Client: What chemical problem does this site on the Streptomyces MazG nucleotide pyrophosphohydrolase domain protein pose?

Target: MDQHSAHAPGPADRPAGRPAPRPDRDHDTWTTIDELHDWLEAETGIPPEQDLLLRMLKLSEEVGEVAQAVIGATGQNPRKGATHSWQDVEAELCDVIVTAMVALRTLTPDAATVFAGHVRRVAARPRTPLGP

Starting binder: GYENLTKEELIEILESLKKSSKILEEIEEKHGDKFVKLVLEVAERRLKTLSQILSDVDDVNPDAVVPQFEIMKIVFDYIIKKFQ

Predicted starting complex, target first:
Amino acid sequence: MDQHSAHAPGPADRPAGRPAPRPDRDHDTWTTIDELHDWLEAETGIPPEQDLLLRMLKLSEEVGEVAQAVIGATGQNPRKGATHSWQDVEAELCDVIVTAMVALRTLTPDAATVFAGHVRRVAARPRTPLGP
Amino acid sequence: GYENLTKEELIEILESLKKSSKILEEIEEKHGDKFVKLVLEVAERRLKTLSQILSDVDDVNPDAVVPQFEIMKIVFDYIIKKFQ
Repeated sequence: MDQHSAHAPGPADRPAGRPAPRPDRDHDTWTTIDELHDWLEAETGIPPEQDLLLRMLKLSEEVGEVAQAVIGATGQNPRKGATHSWQDVEAELCDVIVTAMVALRTLTPDAATVFAGHVRRVAARPRTPLGP
Repeated sequence: GYENLTKEELIEILESLKKSSKILEEIEEKHGDKFVKLVLEVAERRLKTLSQILSDVDDVNPDAVVPQFEIMKIVFDYIIKKFQ
């Protein structure tokens, strides 16, 4: 008797093999990204230069998925109509963010510190009508 | 931007990338390289989706697709050069 398995397991964005790690409730995002990066490295075993190129290709794919989801949500494809929701756009944006974080982690083990410093610098910029 | 590219020119670039993808298939078949296999998996999905977009959408903004073409070309050229 199984009436409570309505939640899909976390998506496996990877081909068959070891499932992606699942974080604890109190786990921070960058620790999760470290674990994902380490899992991906173990599963693929490709040199760092090639891994970075693959990350760049994946990032480009995810940005394209955002564009496709927007086309689908707004009905801009006259042959298919509205095929996506704005929730789909949200999911694709999250995929972009995760992929970019993994790519940064591939470049440096200090990805969290690098990113936090960058965010602080952006937030410290003067707020003017001509921005940023 | 890429405002000067017509839909026909975008299709030509896409077809050129599809031809390069076939070369990568031959490389993967001969060498069994894991990186090439992983690249092909991503590229084939993207090429299929871009083909559908160019077929179905009348006014495709080149800025939405050309960067994807450029990244694929960079990665494909890297592989082709490495395995020559």

Consultant: The site is mostly helical and mixes leucines and isoleucines with charged and small polar side chains. Our 84-residue minibinder has to cover the greasy parts with its second and third helices while accommodating the polar groups between them. All structures and outcomes here are model predictions, and none comes from an experiment.

Client: The first step combines E3S, in a binder loop, with R46L in helix 2. What happens?

Consultant: The pair is predicted to improve binding and becomes the running best. R46 lay against target G64 and paired with E65, whereas leucine rests on target S60 and E61. Binder R45 takes over the E65 salt bridge, and binder T49 reaches G64. Position 3 has no lasting contact either way, so leucine is the likelier contributor, though it isn't tested alone.

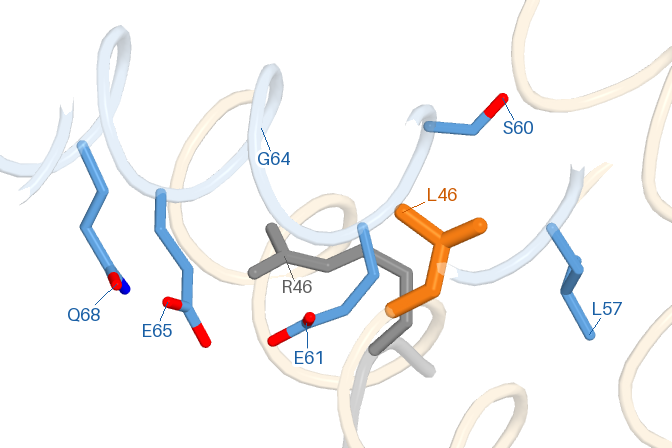
R46L near target S60, E61, G64 and E65, with the old side chain gray, the new one orange and target residues blue. The close-ups each come from a single predicted structure, whose polar contacts are dashed; the discussion ignores those that don't recur across predictions.

Client: With those carried forward, what about F35Y and I53F, both in helix 2?

Consultant: That design ranks far worse, and the model cannot place it reliably. F35 had nestled among target I46, Q50, L53 and L54, while I53 touched target I71. Added polarity or bulk may disturb these patches, but there are no dependable new contacts to check.

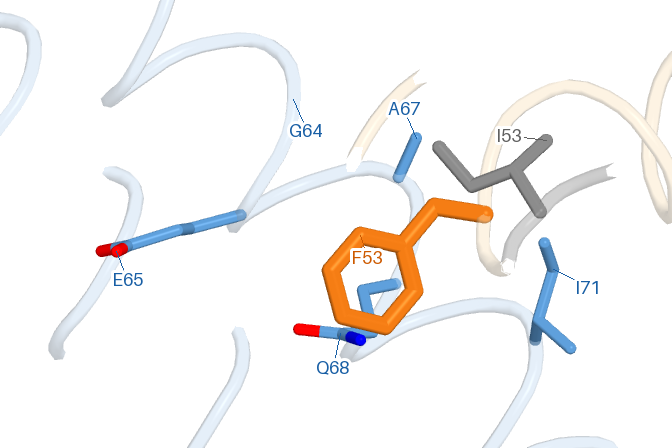
I53F, laid onto the earlier design's pose, beside target G64, A67, Q68 and I71.

Client: And F35V with R45Y, along the same helix?

Consultant: By the model, it is far less likely to bind, with no trustworthy arrangement of the complex. Valine would presumably fill less of the F35 patch, and tyrosine lacks the charge that paired R45 with target E61 and E65. Either loss could matter.

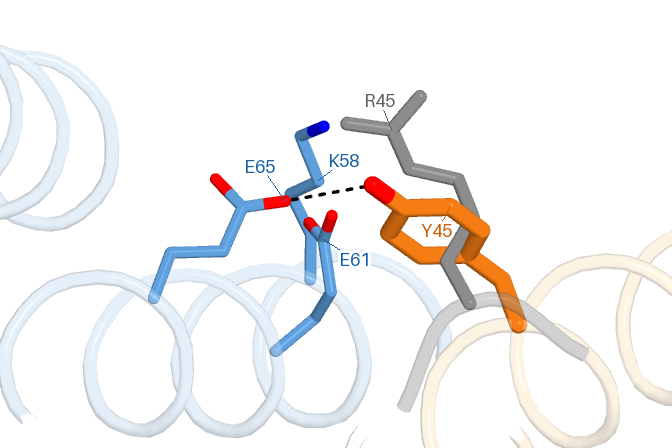
R45Y with target K58, E61 and E65.

Client: How does V42I in helix 2 fare with V57F in the following loop?

Consultant: It ranks worse. I42 keeps valine's contacts with target L57, K58 and E61 and adds L54, while F57 keeps target I71 and adds Q76. However, binder I53 and D56 come off target I71, and binder R45 loses its bridge to target E65. The larger side chains may gain contact at their neighbors' expense.

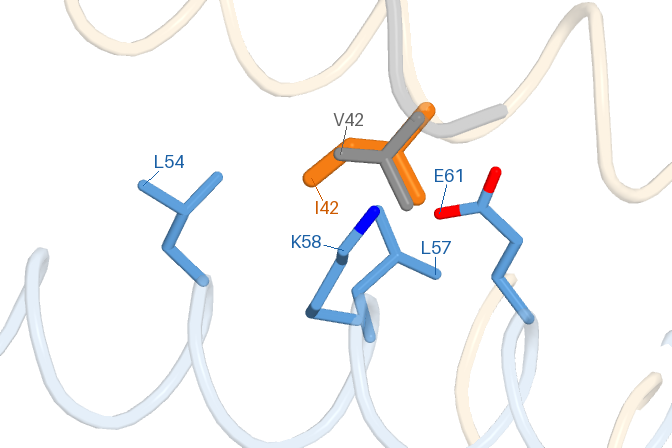
V42I among target L54, L57, K58 and E61.

Client: What about V42K, together with Q68S in binder helix 3?

Consultant: These mutations are predicted to impair binding severely. Lysine lies against target L54, L57 and K58, bringing a positive charge close to K58 where valine was neutral. The shortened binder residue 68 only grazes target S60, and binder M72 loses target L57. Repulsion and looser packing are both plausible causes.

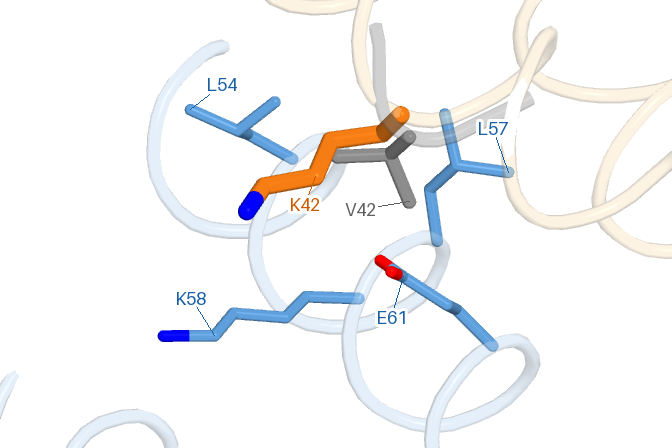
V42K beside target L54, L57, K58 and E61.

Client: Suppose the binder takes V60P in the loop and I71T in helix 3?

Consultant: That ranks better and becomes the running best. Binder I71 touched target M56 and L57. Threonine gives up M56, keeps L57 and hydrogen-bonds to target S60, so its methyl and hydroxyl seem suited to this border between greasy and polar surface. Binder T49 and I53 gain target E65 and Q68 respectively, although binder R45 loses its E65 bridge. Position 60 makes no persistent contact, but proline might help by stiffening the loop.

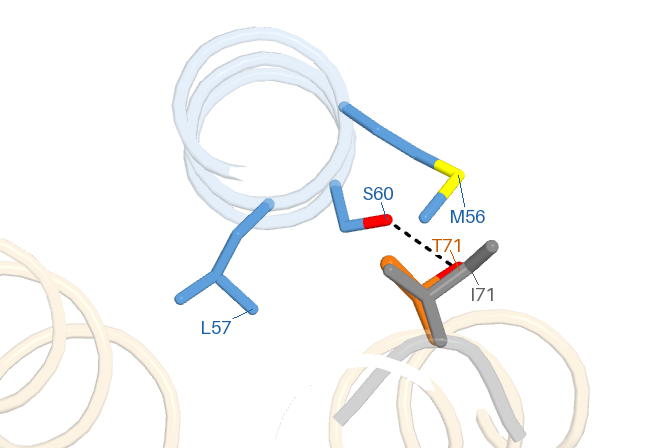
I71T with target M56, L57 and S60.

Client: Building on that design, what do F35Y and I53L do?

Consultant: They are predicted to diminish binding sharply. Tyrosine hydrogen-bonds to the backbone of target Q50 but loses target L53. Leucine trades target G64 and I71 for A67, and binder V57 also leaves that isoleucine. The new bond apparently cannot make up for poorer hydrophobic contact at both ends of the site.

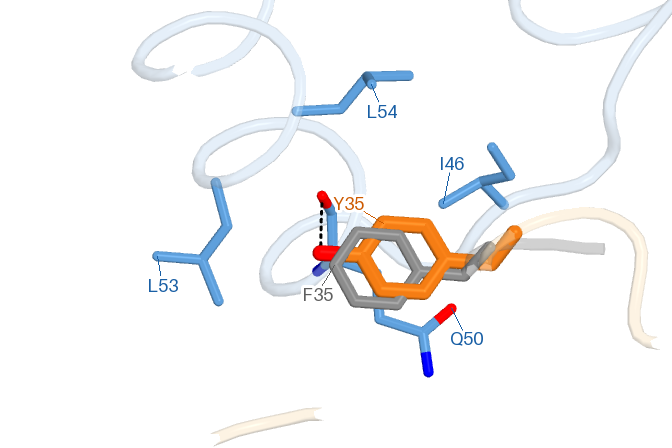
F35Y among target I46, Q50, L53 and L54.

Client: How about V36I and L46E, both in helix 2?

Consultant: The pair is predicted to be harmless, but the running best stays. Position 36 has no regular partner on the target. Glutamate keeps leucine's contacts with target S60 and E61 and hydrogen-bonds to S60, while binder T71 loses its own bond to that serine. The exchange may simply even out.

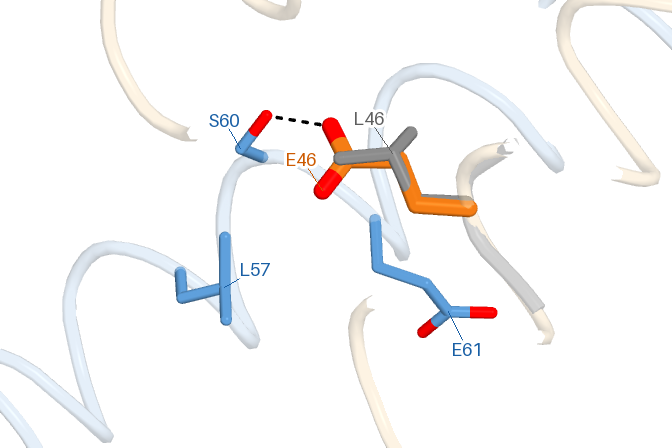
L46E near target L57, S60 and E61.

Client: And L46D with D56F, at the end of that helix?

Consultant: This step ranks far worse. D46 hydrogen-bonds to target S60 and touches E61, but no longer packs against the serine. F56 still meets target I71 and N77, yet lacks aspartate's hydrogen bond to N77 and salt bridge to target K80. Binder I53 and V57 also lose target I71. The missing polar links are a reasonable suspect, though D46 may share the blame.

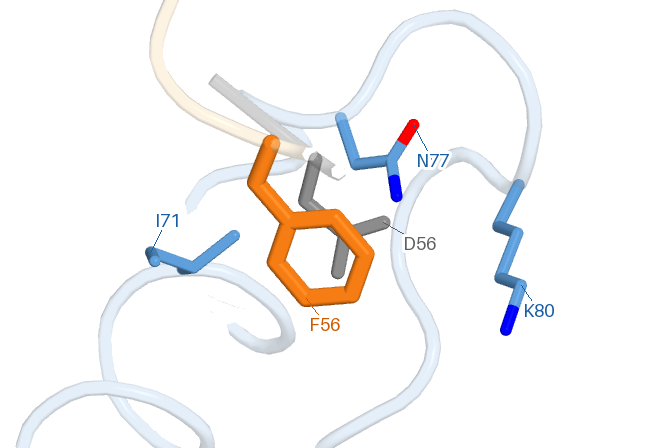
D56F beside target I71, N77 and K80.

Client: What comes of V42I with R45K?

Consultant: The ranking is about the same, so neither is kept. I42 again adds target L54. Lysine stays against target E61 and near K58, but without arginine's salt bridge, which suggests that bridge is dispensable here. It also hints that V57F was the problem in the earlier V42I pair, although the underlying design has changed.

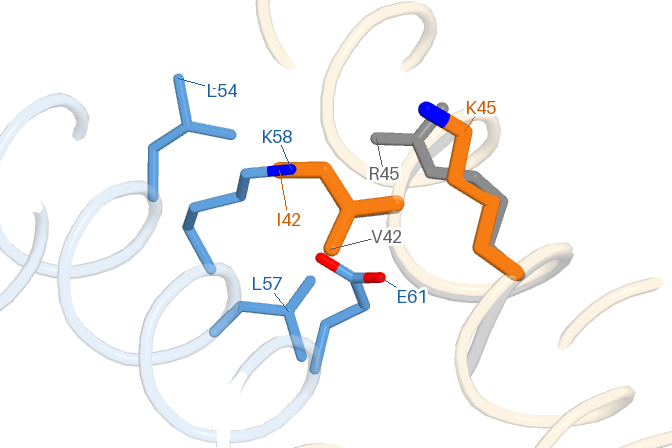
V42I and R45K with target L54, L57, K58 and E61.

Client: What if I53V comes with V75L in helix 3?

Consultant: The model finds that less likely to bind. Leucine settles against target L53 and L57, which valine only brushed, but binder Y78 loses target E49 and Q50. V53 keeps target Q68 and I71 while swapping G64 for A67. Leucine may displace its neighbor, or the smaller residue at 53 may fit less well.

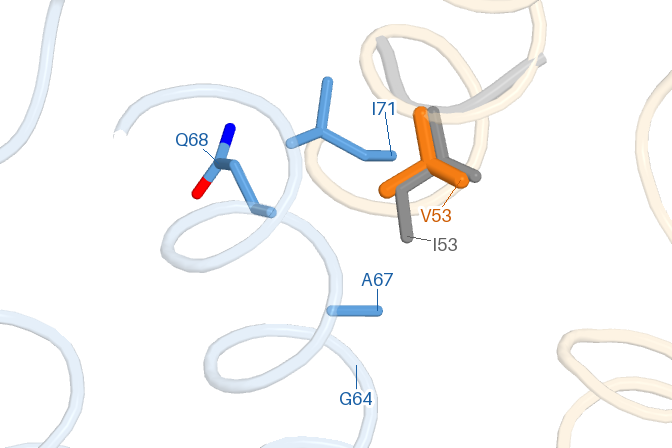
I53V near target G64, A67, Q68 and I71.

Client: How do L38F and D56T do in helix 2?

Consultant: They are predicted to be very harmful. F38 adds target I46 to leucine's T44 and L54, but binder K34 loses its hydrogen bond to the backbone of target E43. T56 stays against target I71 and N77 without the N77 hydrogen bond or K80 salt bridge. Both replacements of D56 lose those links, which supports their importance without isolating it.

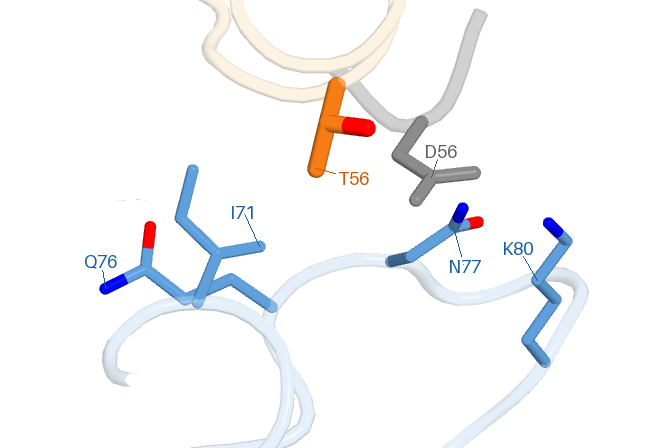
D56T with target I71, Q76, N77 and K80.

Client: And E26K in helix 1 with K82N in helix 3?

Consultant: Predicted binding hardly moves, and the running best stands. Position 26 has no stable target contact with either charge, and asparagine gives up only lysine's faint touch on target Q50.

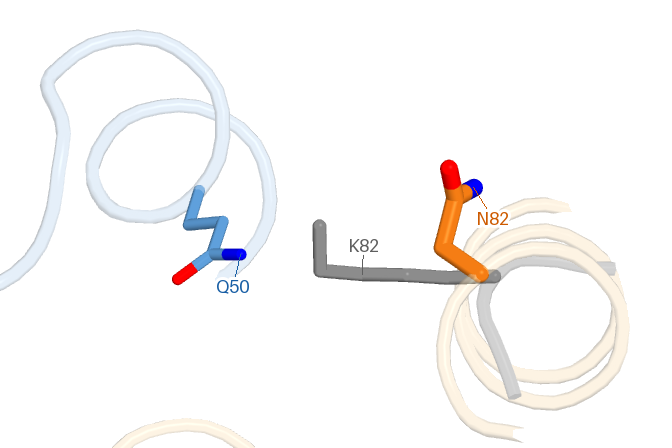
K82N and target Q50.

Client: What is the result for V42W with I53Y?

Consultant: It is much less likely to bind, by the model, which finds no convincing way to seat it. V42 sat against target L57, K58 and E61, and I53 against target G64, Q68 and I71. My inference is that large rings don't fit where the helices approach so closely.

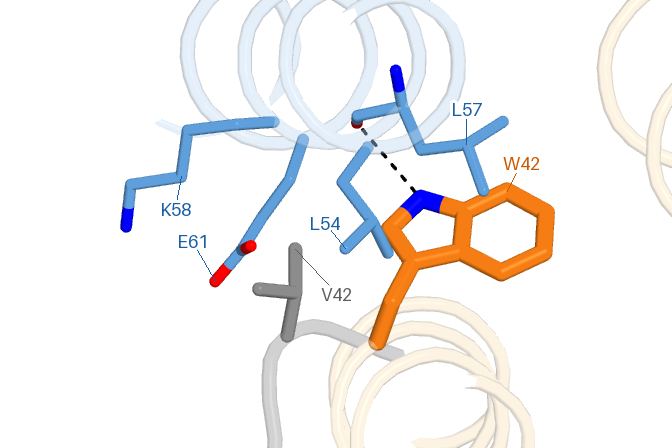
V42W with target L54, L57, K58 and E61.

Client: What about K82N paired with S51D in helix 2?

Consultant: That ranks about level and isn't carried forward. Neither serine nor aspartate at 51 holds a target contact, and N82 again loses the glancing one with target Q50. Binder V75 gains target L57, to no evident benefit.

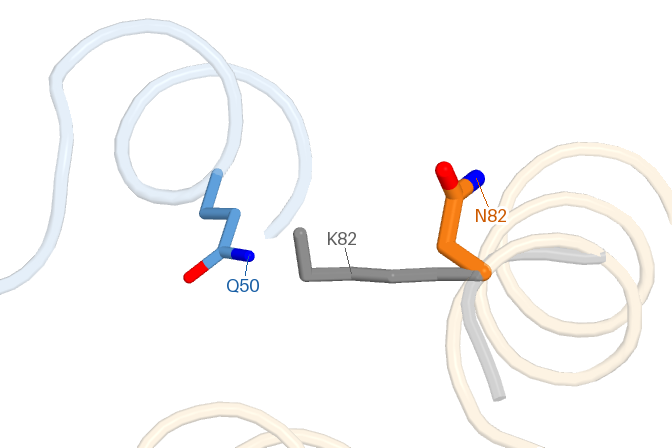
K82N shown with target Q50.

Client: How does the binder respond to L38V and Q68M?

Consultant: The combination is predicted to impair binding. Valine keeps target L54 but no longer reaches T44. Methionine extends glutamine's contact with target S60 to V63 and G64. The lost reach at 38 may outweigh that gain, though methionine could carry its own cost.

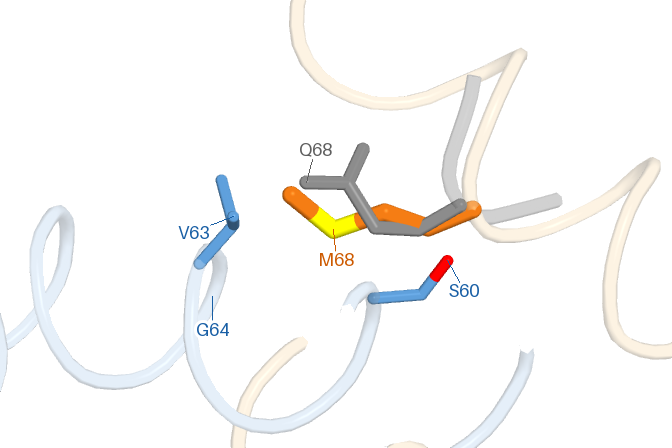
Q68M beside target S60, V63 and G64.

Client: And F35W with R45H?

Consultant: It ranks worse. Tryptophan retains target I46, Q50 and L53, adds L54 and hydrogen-bonds to the Q50 backbone. Histidine replaces the salt bridge to target E61 with hydrogen bonds to E61 and E65, while binder Y78 loses target Q50. With gains alongside the losses, the contacts don't clearly explain the result.

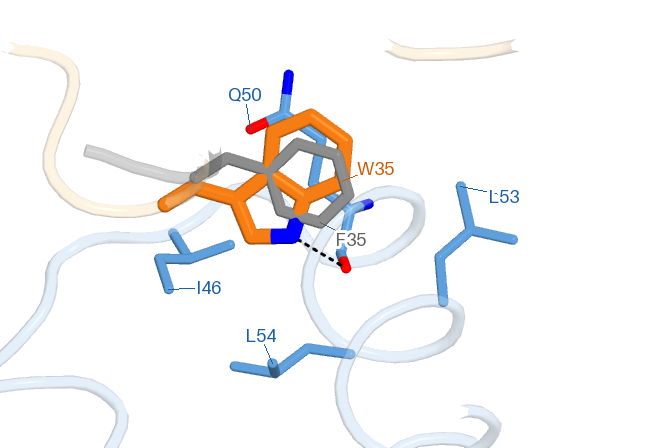
F35W among target I46, Q50, L53 and L54.

Client: Which design is best overall?

Consultant: The one carrying E3S, R46L, V60P and I71T. It ranks far better than the start, and its interface is predicted with confidence.

Final binder: GYSNLTKEELIEILESLKKSSKILEEIEEKHGDKFVKLVLEVAERLLKTLSQILSDVDDPNPDAVVPQFETMKIVFDYIIKKFQ

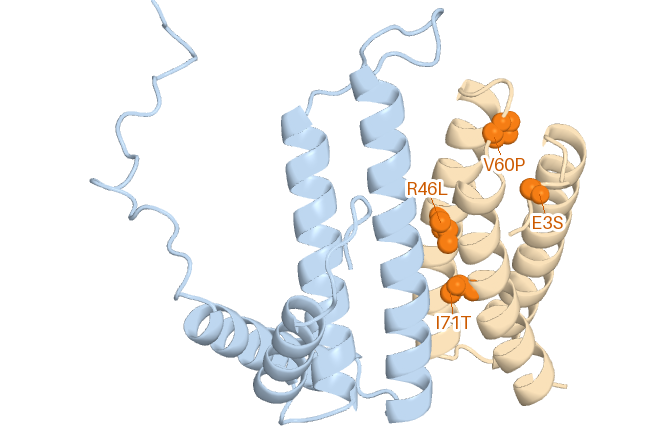
The final complex, with the target pale blue, the binder pale orange and side chains that differ from the start as orange spheres.

Client: So what does this target want from a binder?

Consultant: The predictions favor closely fitted hydrophobic side chains along helix 2. Binder F35 and L38 cover the patch around target I46, L53 and L54, a compact V42 sits on target L57, and I53 spans target G64, Q68 and I71. From helix 3, M72 and Y78 help cover target L57 and L53.

They also favor polar groups with specific partners: binder D56 with target N77 and K80, binder T71 with target S60, and binder K34 with the backbone of target E43. Binder position 46 accepts leucine or glutamate, and 45 accepts arginine or lysine.

Because the mutations come in pairs, individual preferences remain inferences. Still, the predictions argue against replacing F35, L38, I53 or D56, and against lysine or a large ring at 42. Extra contacts often come with the loss of existing ones, so judge a side chain by what happens to its neighbors too.